# Mutating a minibinder against a nucleoside triphosphate hydrolase domain

The target was a nucleoside triphosphate hydrolase domain from Enterobacteriaceae.

Target sequence: MPAVGCWWEGETETWVINELARQCGHHFDAEGIKVIEFAQSGLKPLVKFARRMGIEWHVLVDGDEAGKKYAATVRSLLNNDREAEREHLTALPALDMEHFMYRQGFSDVFHRVAQIPENIPMNLRKVISKAIHRSSKPDLAIEVAMEAGRRGVDSVPTLLKKMFSRVLWLARGRAD

Starting binder sequence: MDPHVQILLDFIGRDKRRASNSPRVVRKMDEFAAQARALQAIPSPAARFDAVMAVFDESARYYPAYKRENGIGDDDLDND

Predicted starting complex, target first:
């Protein structure tokens, strides 16, 4: 049977999601799970394609305005069925993955990359912006994921662990 | 025709029709369609299915990139 598509907007997020899942003991390729970025214009056709192909799917979206529009699209495709929504949609309770990870215990990585000591009061948005400026979004994402690997599975945010469990459930044919 | 190849061709055809005013995109969609039709020669159904997914992924990435390069709006995110 076909693979599960786990779709995220950004190329960087694809690598991070796979790496964090691996740290949780999940080898998505071996389970038939593909973490695929979706193009800005492709979410609705992608879901329709998956339905016709008989592929299970799950969508992860940011908490910014674009992510809210993507979430609304998913909900509309599911006819506002709340149970189906829990199966197919995860929405970050933060503007993006960087803001989410900063709040989930990885602030020290951002401060290190930004070269801003944690004892200096500064708005988290400014710290994150500086960290991106001094490196890049892809390099910063790598640093966060590597730190999660050093800390171990308990450091992976609960929201993402729950999403991984849902995605694995879908991949295994909705079997308990 | 393999049903999965037909589904892929339907989606490629849709993108081709939506971009009918762009000869570059039309040619690219015709290339993807030719790739899709060639997949019928793969004898293993599992291998053919994986190849269908790979061609779809490439095609789906191409069309949004083209829209950005040519200033075509994002209204298609909500359409269909």
């Amino acid at each position: 049977m076909p693979a599960v598509g786990c779709w995220w907007e950004g190329e960087t997020e694809t690598w991070v999601i796979n790496e964090l899942a691996r740290q949780c003991g999940h080898h998505f390729d071996a389970e038939g799970i593909k973490v695929i970025e979706f193009a800005q214009s492709g979410l609705k056709p992608l879901v329709k394609f998956a339905r016709r192909m008989g592929i299970e799917w799950h969508v992860l979206v940011d908490g910014d305005e674009a992510g809210k529009k993507y979430a609304a699209t998913v909900r509309s495709l599911l006819n506002n069925d709340r149970e189906a929504e829990r199966e197919h949609l995860t929405a970050l309770p933060a503007l993006d993955m960087e803001h989410f990870m900063y709040r989930q215990g990885f602030s020290d990585v951002f401060h290190r990359v930004a070269q801003i000591p944690e004892n200096i009061p500064m708005n988290l948005r400014k710290v994150i912006s500086k960290a991106i400026h001094r490196s890049s979004k892809p390099d910063l994402a790598i640093e966060v994921a590597m730190e999660a690997g050093r800390r171990g599975v308990d450091s992976v945010p609960t929201l993402l662990k729950k999403m991984f469990s849902r995605v694995l459930w879908l991949a295994r044919g909705r079997a308990d | 025709m393999d049903p999965h190849v037909q589904i892929l061709l339907d989606f490629i055809g849709r993108d081709k029709r939506r971009a009918s005013n762009s000869p570059r995109v039309v040619r690219k969609m015709d290339e993807f369609a030719a790739q899709a039709r060639a997949l019928q020669a793969i004898p293993s159904p599992a291998a053919r299915f994986d190849a269908v997914m790979a061609v779809f992924d490439e095609s789906a990435r191409y069309y949004p990139a083209y829209k950005r390069e040519n200033g075509i709006g994002d209204d298609d995110l909500d359409n269909d």

Nothing here was measured: every structure and outcome is a computational prediction.

## 1. L77D

My read of the prediction for L77D was a probable loss in affinity. L77, in the binder's fourth helix, had only grazed target K44 and T73, yet with aspartate there the binder could not be placed reliably. Such light contacts hardly explain the loss, although another negative charge in an aspartate-rich stretch may have unsettled the helix. The starting design remained the current lead.

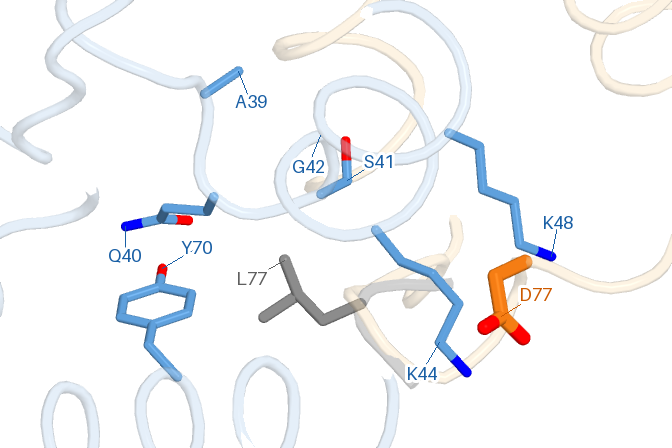
L77D laid onto the earlier design's pose, with the old side chain gray, the new one orange, and target residues including S41, K44 and K48 blue. Each close-up shows one of several predicted models, with close polar atoms joined by dashes; only those that persist from model to model count as bonds in the text.

## 2. F11A

The binder bearing F11A was predicted to engage the target less tightly than the current lead. In the binder's first helix, F11 had rested against target K48, F49 and R52. The alanine variant had no dependable binding position, perhaps because a methyl group could neither cover that surface nor offer a polar interaction instead. Phenylalanine stayed.

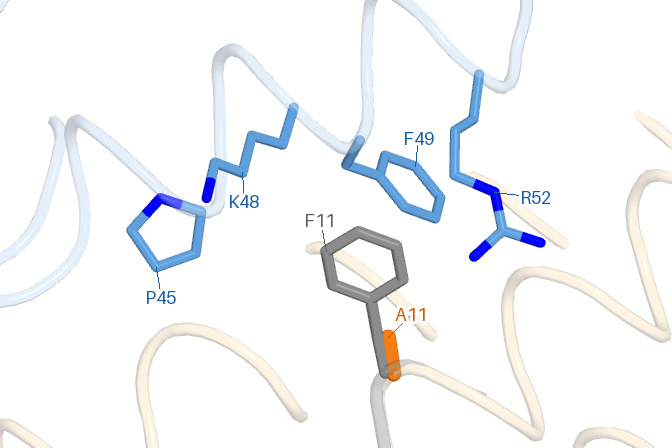
F11A laid onto the earlier design's pose, beside target P45, K48, F49 and R52.

## 3. D57W

Given D57W, the binder was expected to bind the target far better. D57, in its third helix, had scarcely reached target I36, whereas tryptophan lay against I36, S41 and L46. Replacing a charge with a nonpolar surface probably suited this largely hydrophobic patch. Although binder D80 lost its salt bridge to target K48, the variant became the current lead.

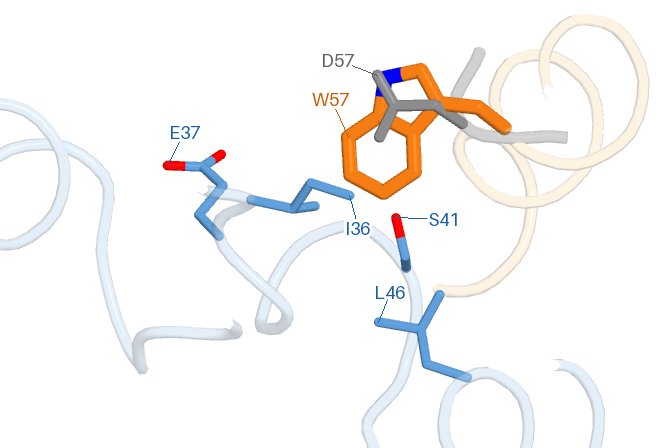
D57W with target I36, E37, S41 and L46.

## 4. F11Q

Introduced into the current lead, F11Q was a predicted setback for binding. Glutamine still touched target F49 and hydrogen-bonded to R52, but gave up the ring's packing against K48 and R52. Binder D10 also lost its salt bridge to target R52. A neutral hydrogen bond apparently could not repay those losses, and the mutation was dropped.

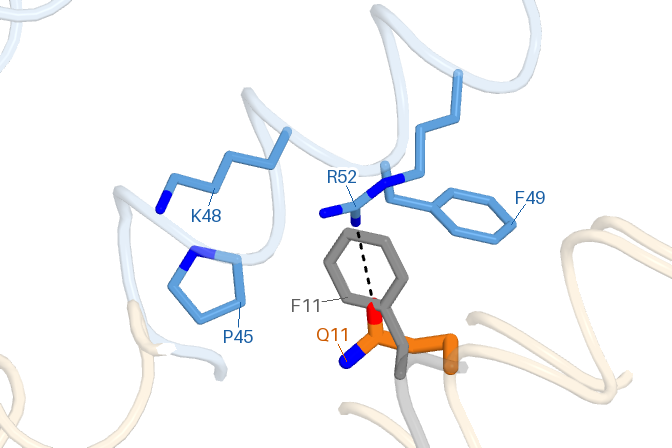
F11Q with target P45, K48, F49 and R52.

## 5. H4V

For H4V, I read the prediction as probably no real difference. Valine met target M53 from the binder's first helix, as histidine had, but the binder shifted. Its F11 traded target K48 and R52 for P45 and L46, its R14 reached target P45, and its W57 left target L46. These exchanges may have balanced out, and H4V was not kept.

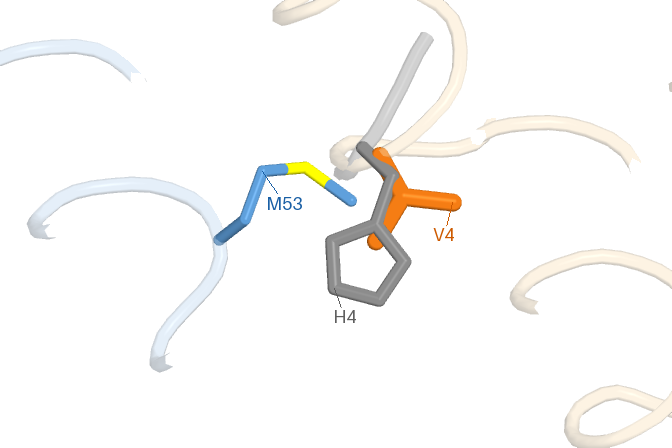
H4V beside target M53.

## 6. H4Y

With H4Y, the modelled binder held the target less tightly than the current lead did. Tyrosine leaned on target M53 just as histidine and valine had, so the contacts do not explain the decline. The larger ring may have been harder to accommodate. Histidine was retained.

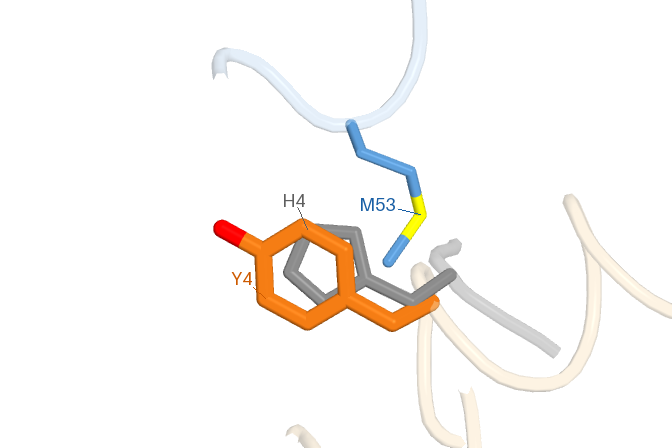
H4Y beside target M53.

## 7. D10W

Once given D10W, the binder was predicted to bind far worse. D10, in its first helix, had formed a salt bridge with target R52, and the tryptophan variant yielded no trustworthy arrangement of the complex. Losing the charge pair, adding bulk beside the arginine, or both could have been responsible. The mutation was discarded.

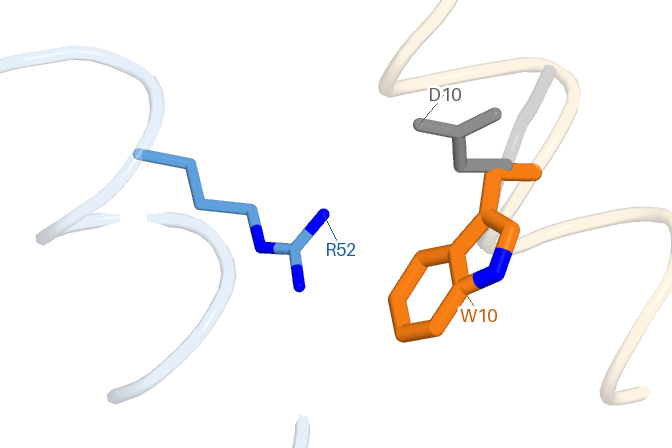
D10W beside target R52.

## 8. Q40D

Placed in the binder's second helix, Q40D was a neutral change for computed binding. Neither glutamine nor aspartate made lasting contact with the target, which probably explains why the added charge mattered little. The current lead was unchanged.

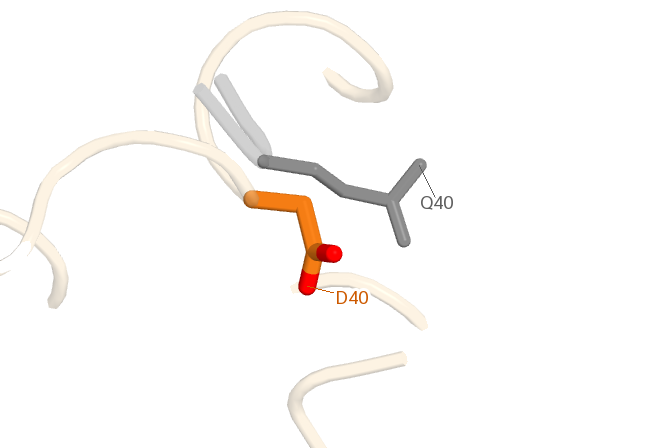
Binder mutation Q40D, with no target residue near enough to draw.

## 9. D80A

My read on D80A was probably no real change in predicted affinity. The binder's last residue had already lost its salt bridge, and alanine found no steady partner either. The binder did settle differently: its F11 moved from target K48 and R52 to L46, its R14 met target P45, its W57 met target K34, and its F49 left target I55. The mutation was not carried forward.

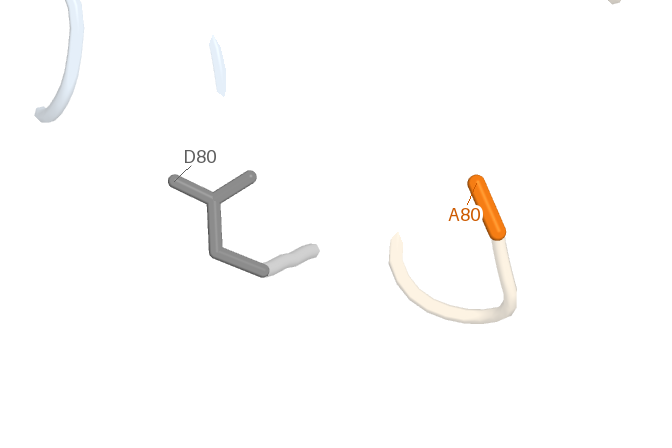
D80A, with the old binder laid onto the new pose and no target residue near enough to draw.

## 10. N79Y

The binder carrying N79Y was computed to engage the target about as tightly as the current lead. N79, in its fourth helix, had no consistent target contact, while tyrosine lay against target P45 and K48. Binder P64 also gained contact with target S41. Extra packing near the end of the chain seemed to be worth little, and asparagine stayed.

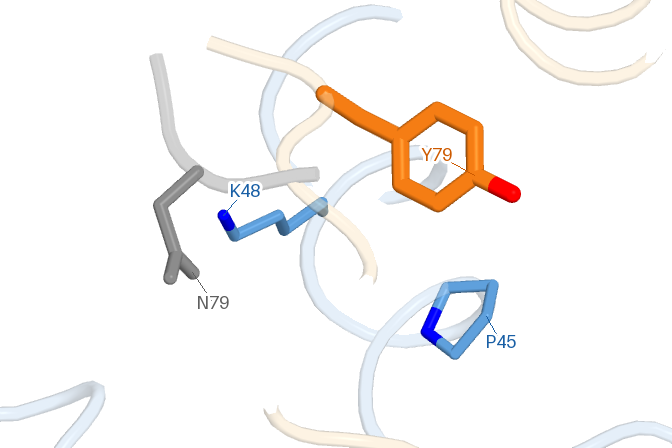
N79Y near target P45 and K48, with the old binder laid onto the new pose.

## 11. P64N

With P64N in its third helix, the binder was expected to bind better. Proline had simply rested against target Q40. Asparagine touched target Q40 and S41 and hydrogen-bonded to the backbone of A39 and Q40. Its amide probably suited the exposed backbone of this loop, and removing proline may also have relaxed the helix. Elsewhere, binder L8 reached target F49, and binder R61 gained packing and a hydrogen bond with target Q40. This variant, now carrying D57W+P64N, became the current lead.

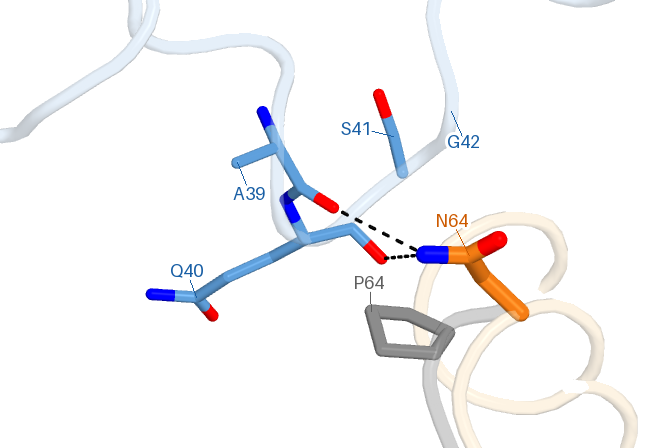
P64N with target A39, Q40, S41 and G42.

## 12. N79D

Added to this binder, N79D was neutral for predicted binding. Neither side chain held steadily to the target, and the hydrogen bond from binder R61 to target Q40 disappeared without evident cost. Like tyrosine before it, aspartate suggested that position 79 was tolerant. It was not adopted.

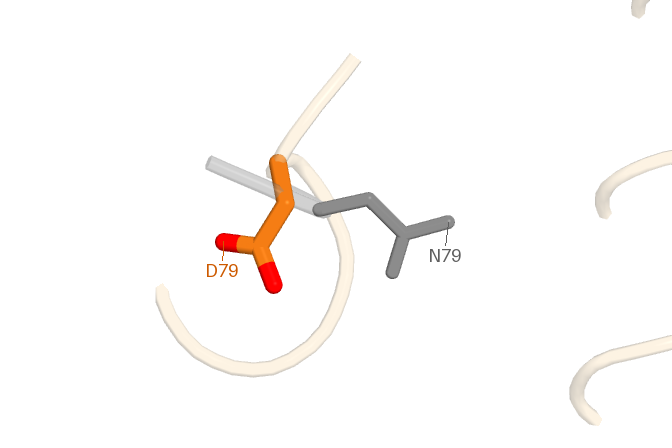
N79D, with no target residue near enough to draw.

## 13. F11D

I read the computed result for F11D as probably no real difference. Aspartate kept contact with target F49 and replaced the ring's packing against K48 and R52 with a salt bridge to R52, which binder D10 relinquished. Binder F49 reached target P2 and binder D50 paired with target K34, while binder N64 lost its hydrogen bond to target A39.

A charge pair may have compensated for the missing ring where alanine and glutamine could not, although those were tried in earlier designs. The current lead kept F11.

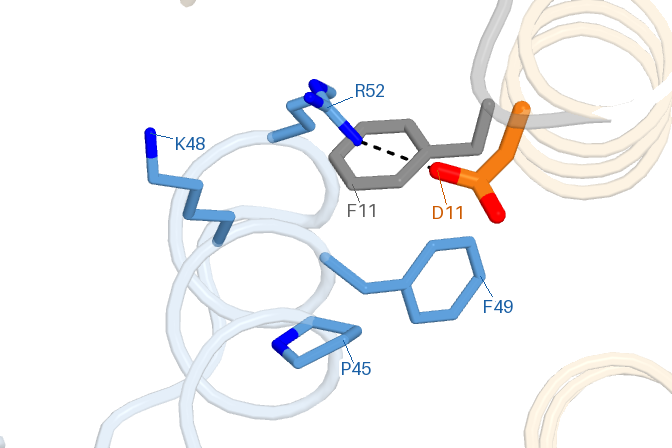
F11D with target P45, K48, F49 and R52.

## 14. W57L

The binder bearing W57L was predicted to engage the target more tightly than the current lead. By this stage, the tryptophan in its third helix rested only against target S41, whereas leucine reached I36 on a target strand. Both residues had outperformed their predecessors, suggesting that the site favored nonpolar character without needing a large ring. Binder M53 lost contact with target I55, and binder R61 lost its hydrogen bond to target Q40. The variant became the current lead, with N64 retained.

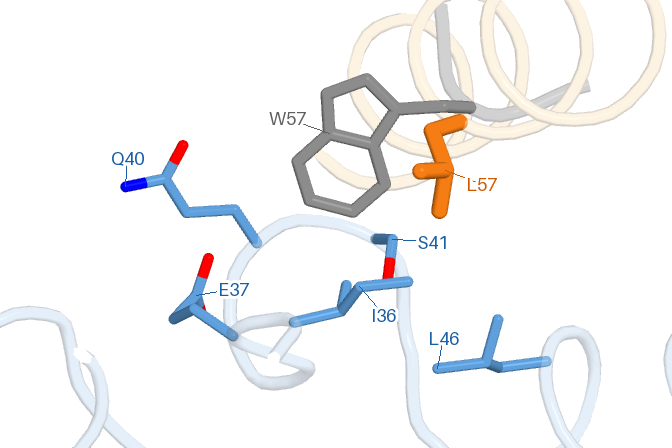
W57L with target I36, E37, Q40, S41 and L46.

## 15. A60H

Given A60H, the binder was expected to bind worse. A60, in its third helix, had sat against target S41, and histidine extended to P45 as well. Binder D50 gained a salt bridge to target K34, and binder N64 switched a backbone hydrogen bond from target A39 to S41. However, binder L8 and V52 parted from target F49 and M53, respectively. The bulkier side chain may have levered those hydrophobic surfaces apart, and it was not kept.

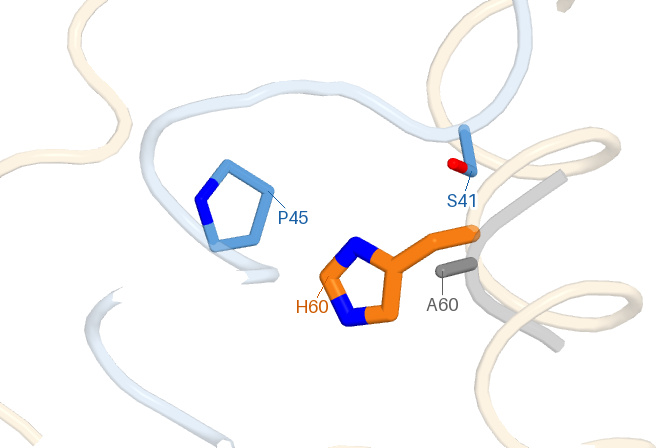
A60H with target S41 and P45.

## 16. A46L

Introduced into the binder's third helix, A46L was neutral for modelled binding. Alanine and leucine each only brushed target M1, so the added hydrophobic surface apparently found little to cover. Alanine stayed.

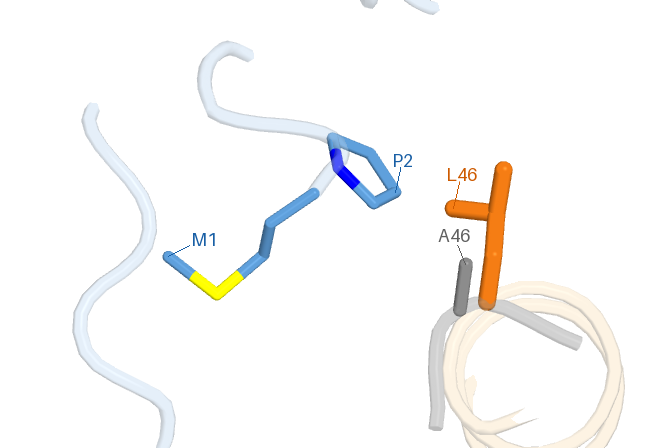
A46L with target M1 and P2.

## 17. A60S

My read on A60S was probably no real shift in computed affinity. Serine preserved alanine's contact with target S41 and added a hydrogen bond to its backbone. It was presumably small enough to fit where histidine had caused trouble, but the bond may only have repaid the cost of taking a hydroxyl out of water. The current lead stood.

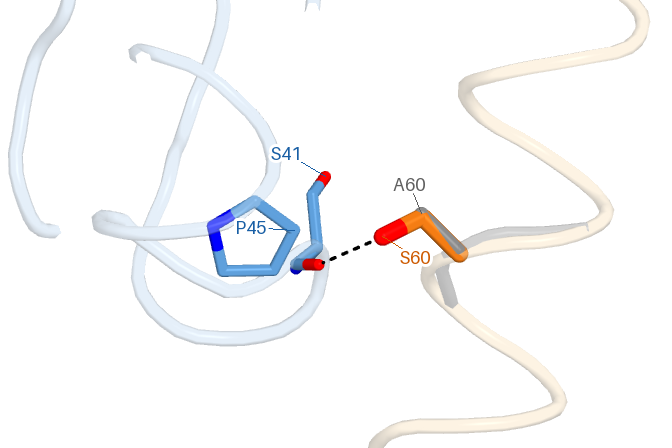
A60S with target S41 and P45.

## 18. L77W

With L77W, the binder was predicted to hold the target about as tightly as the current lead. L77, in its fourth helix, by now had no persistent target contact. Tryptophan reached target P45 and K48, but binder D78 stopped packing against target K44, possibly offsetting the gain. The position seemed to accept a large nonpolar residue more readily than aspartate, and the mutation was not retained.

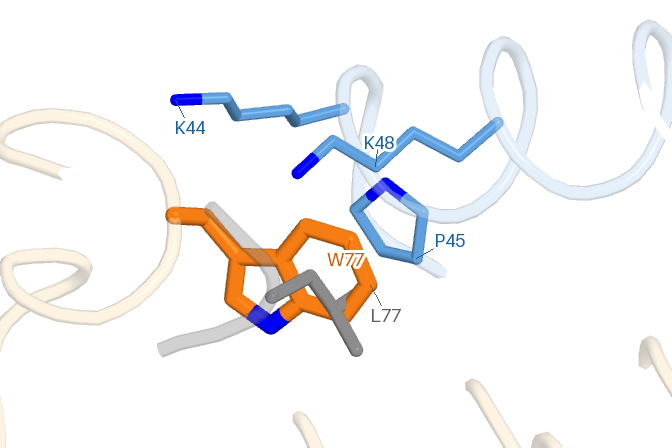
L77W near target K44, P45 and K48, with the old binder laid onto the new pose.

## The resulting design

The best design was variant 14, which carried D57L+P64N relative to the start and was predicted to bind far better than it.

Final binder sequence: MDPHVQILLDFIGRDKRRASNSPRVVRKMDEFAAQARALQAIPSPAARFDAVMAVFLESARYYNAYKRENGIGDDDLDND

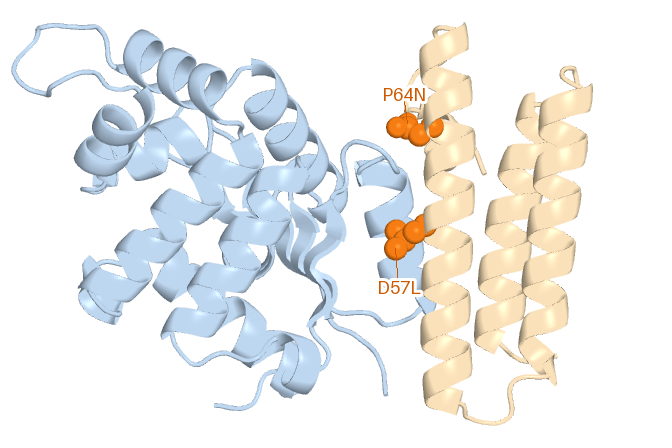
The whole final complex, with the target pale blue, the binder pale orange and the side chains of D57L+P64N as orange spheres.

## What this target wants from a binder

The predictions favored a largely hydrophobic face built from the binder's first and third helices. Binder H4, I7, L8, F11, F49, V52, M53 and F56 covered the region around target L46, F49 and M53, although only H4 and F11 among them were varied. The gains came from a nonpolar side chain at binder position 57, preferably leucine against target I36, and from asparagine at 64, bonding to the backbone of target A39 and Q40.

They also favored an acidic partner for target R52, supplied by binder D10, with phenylalanine at 11 or, about equally, an aspartate that took over the salt bridge. Binder position 60 suited a small residue such as alanine or serine. Binder D75 paired with target K44, and binder D78 with target K44 and K48, but neither was tested by mutation.

The predictions argued most strongly against tryptophan at binder position 10, and also against tyrosine at 4, alanine or glutamine at 11, histidine at 60 and aspartate at 77. The mutations at 40, 46, 79 and 80 made little difference, and new aromatic contacts from 77 or 79 brought no predicted gain in affinity.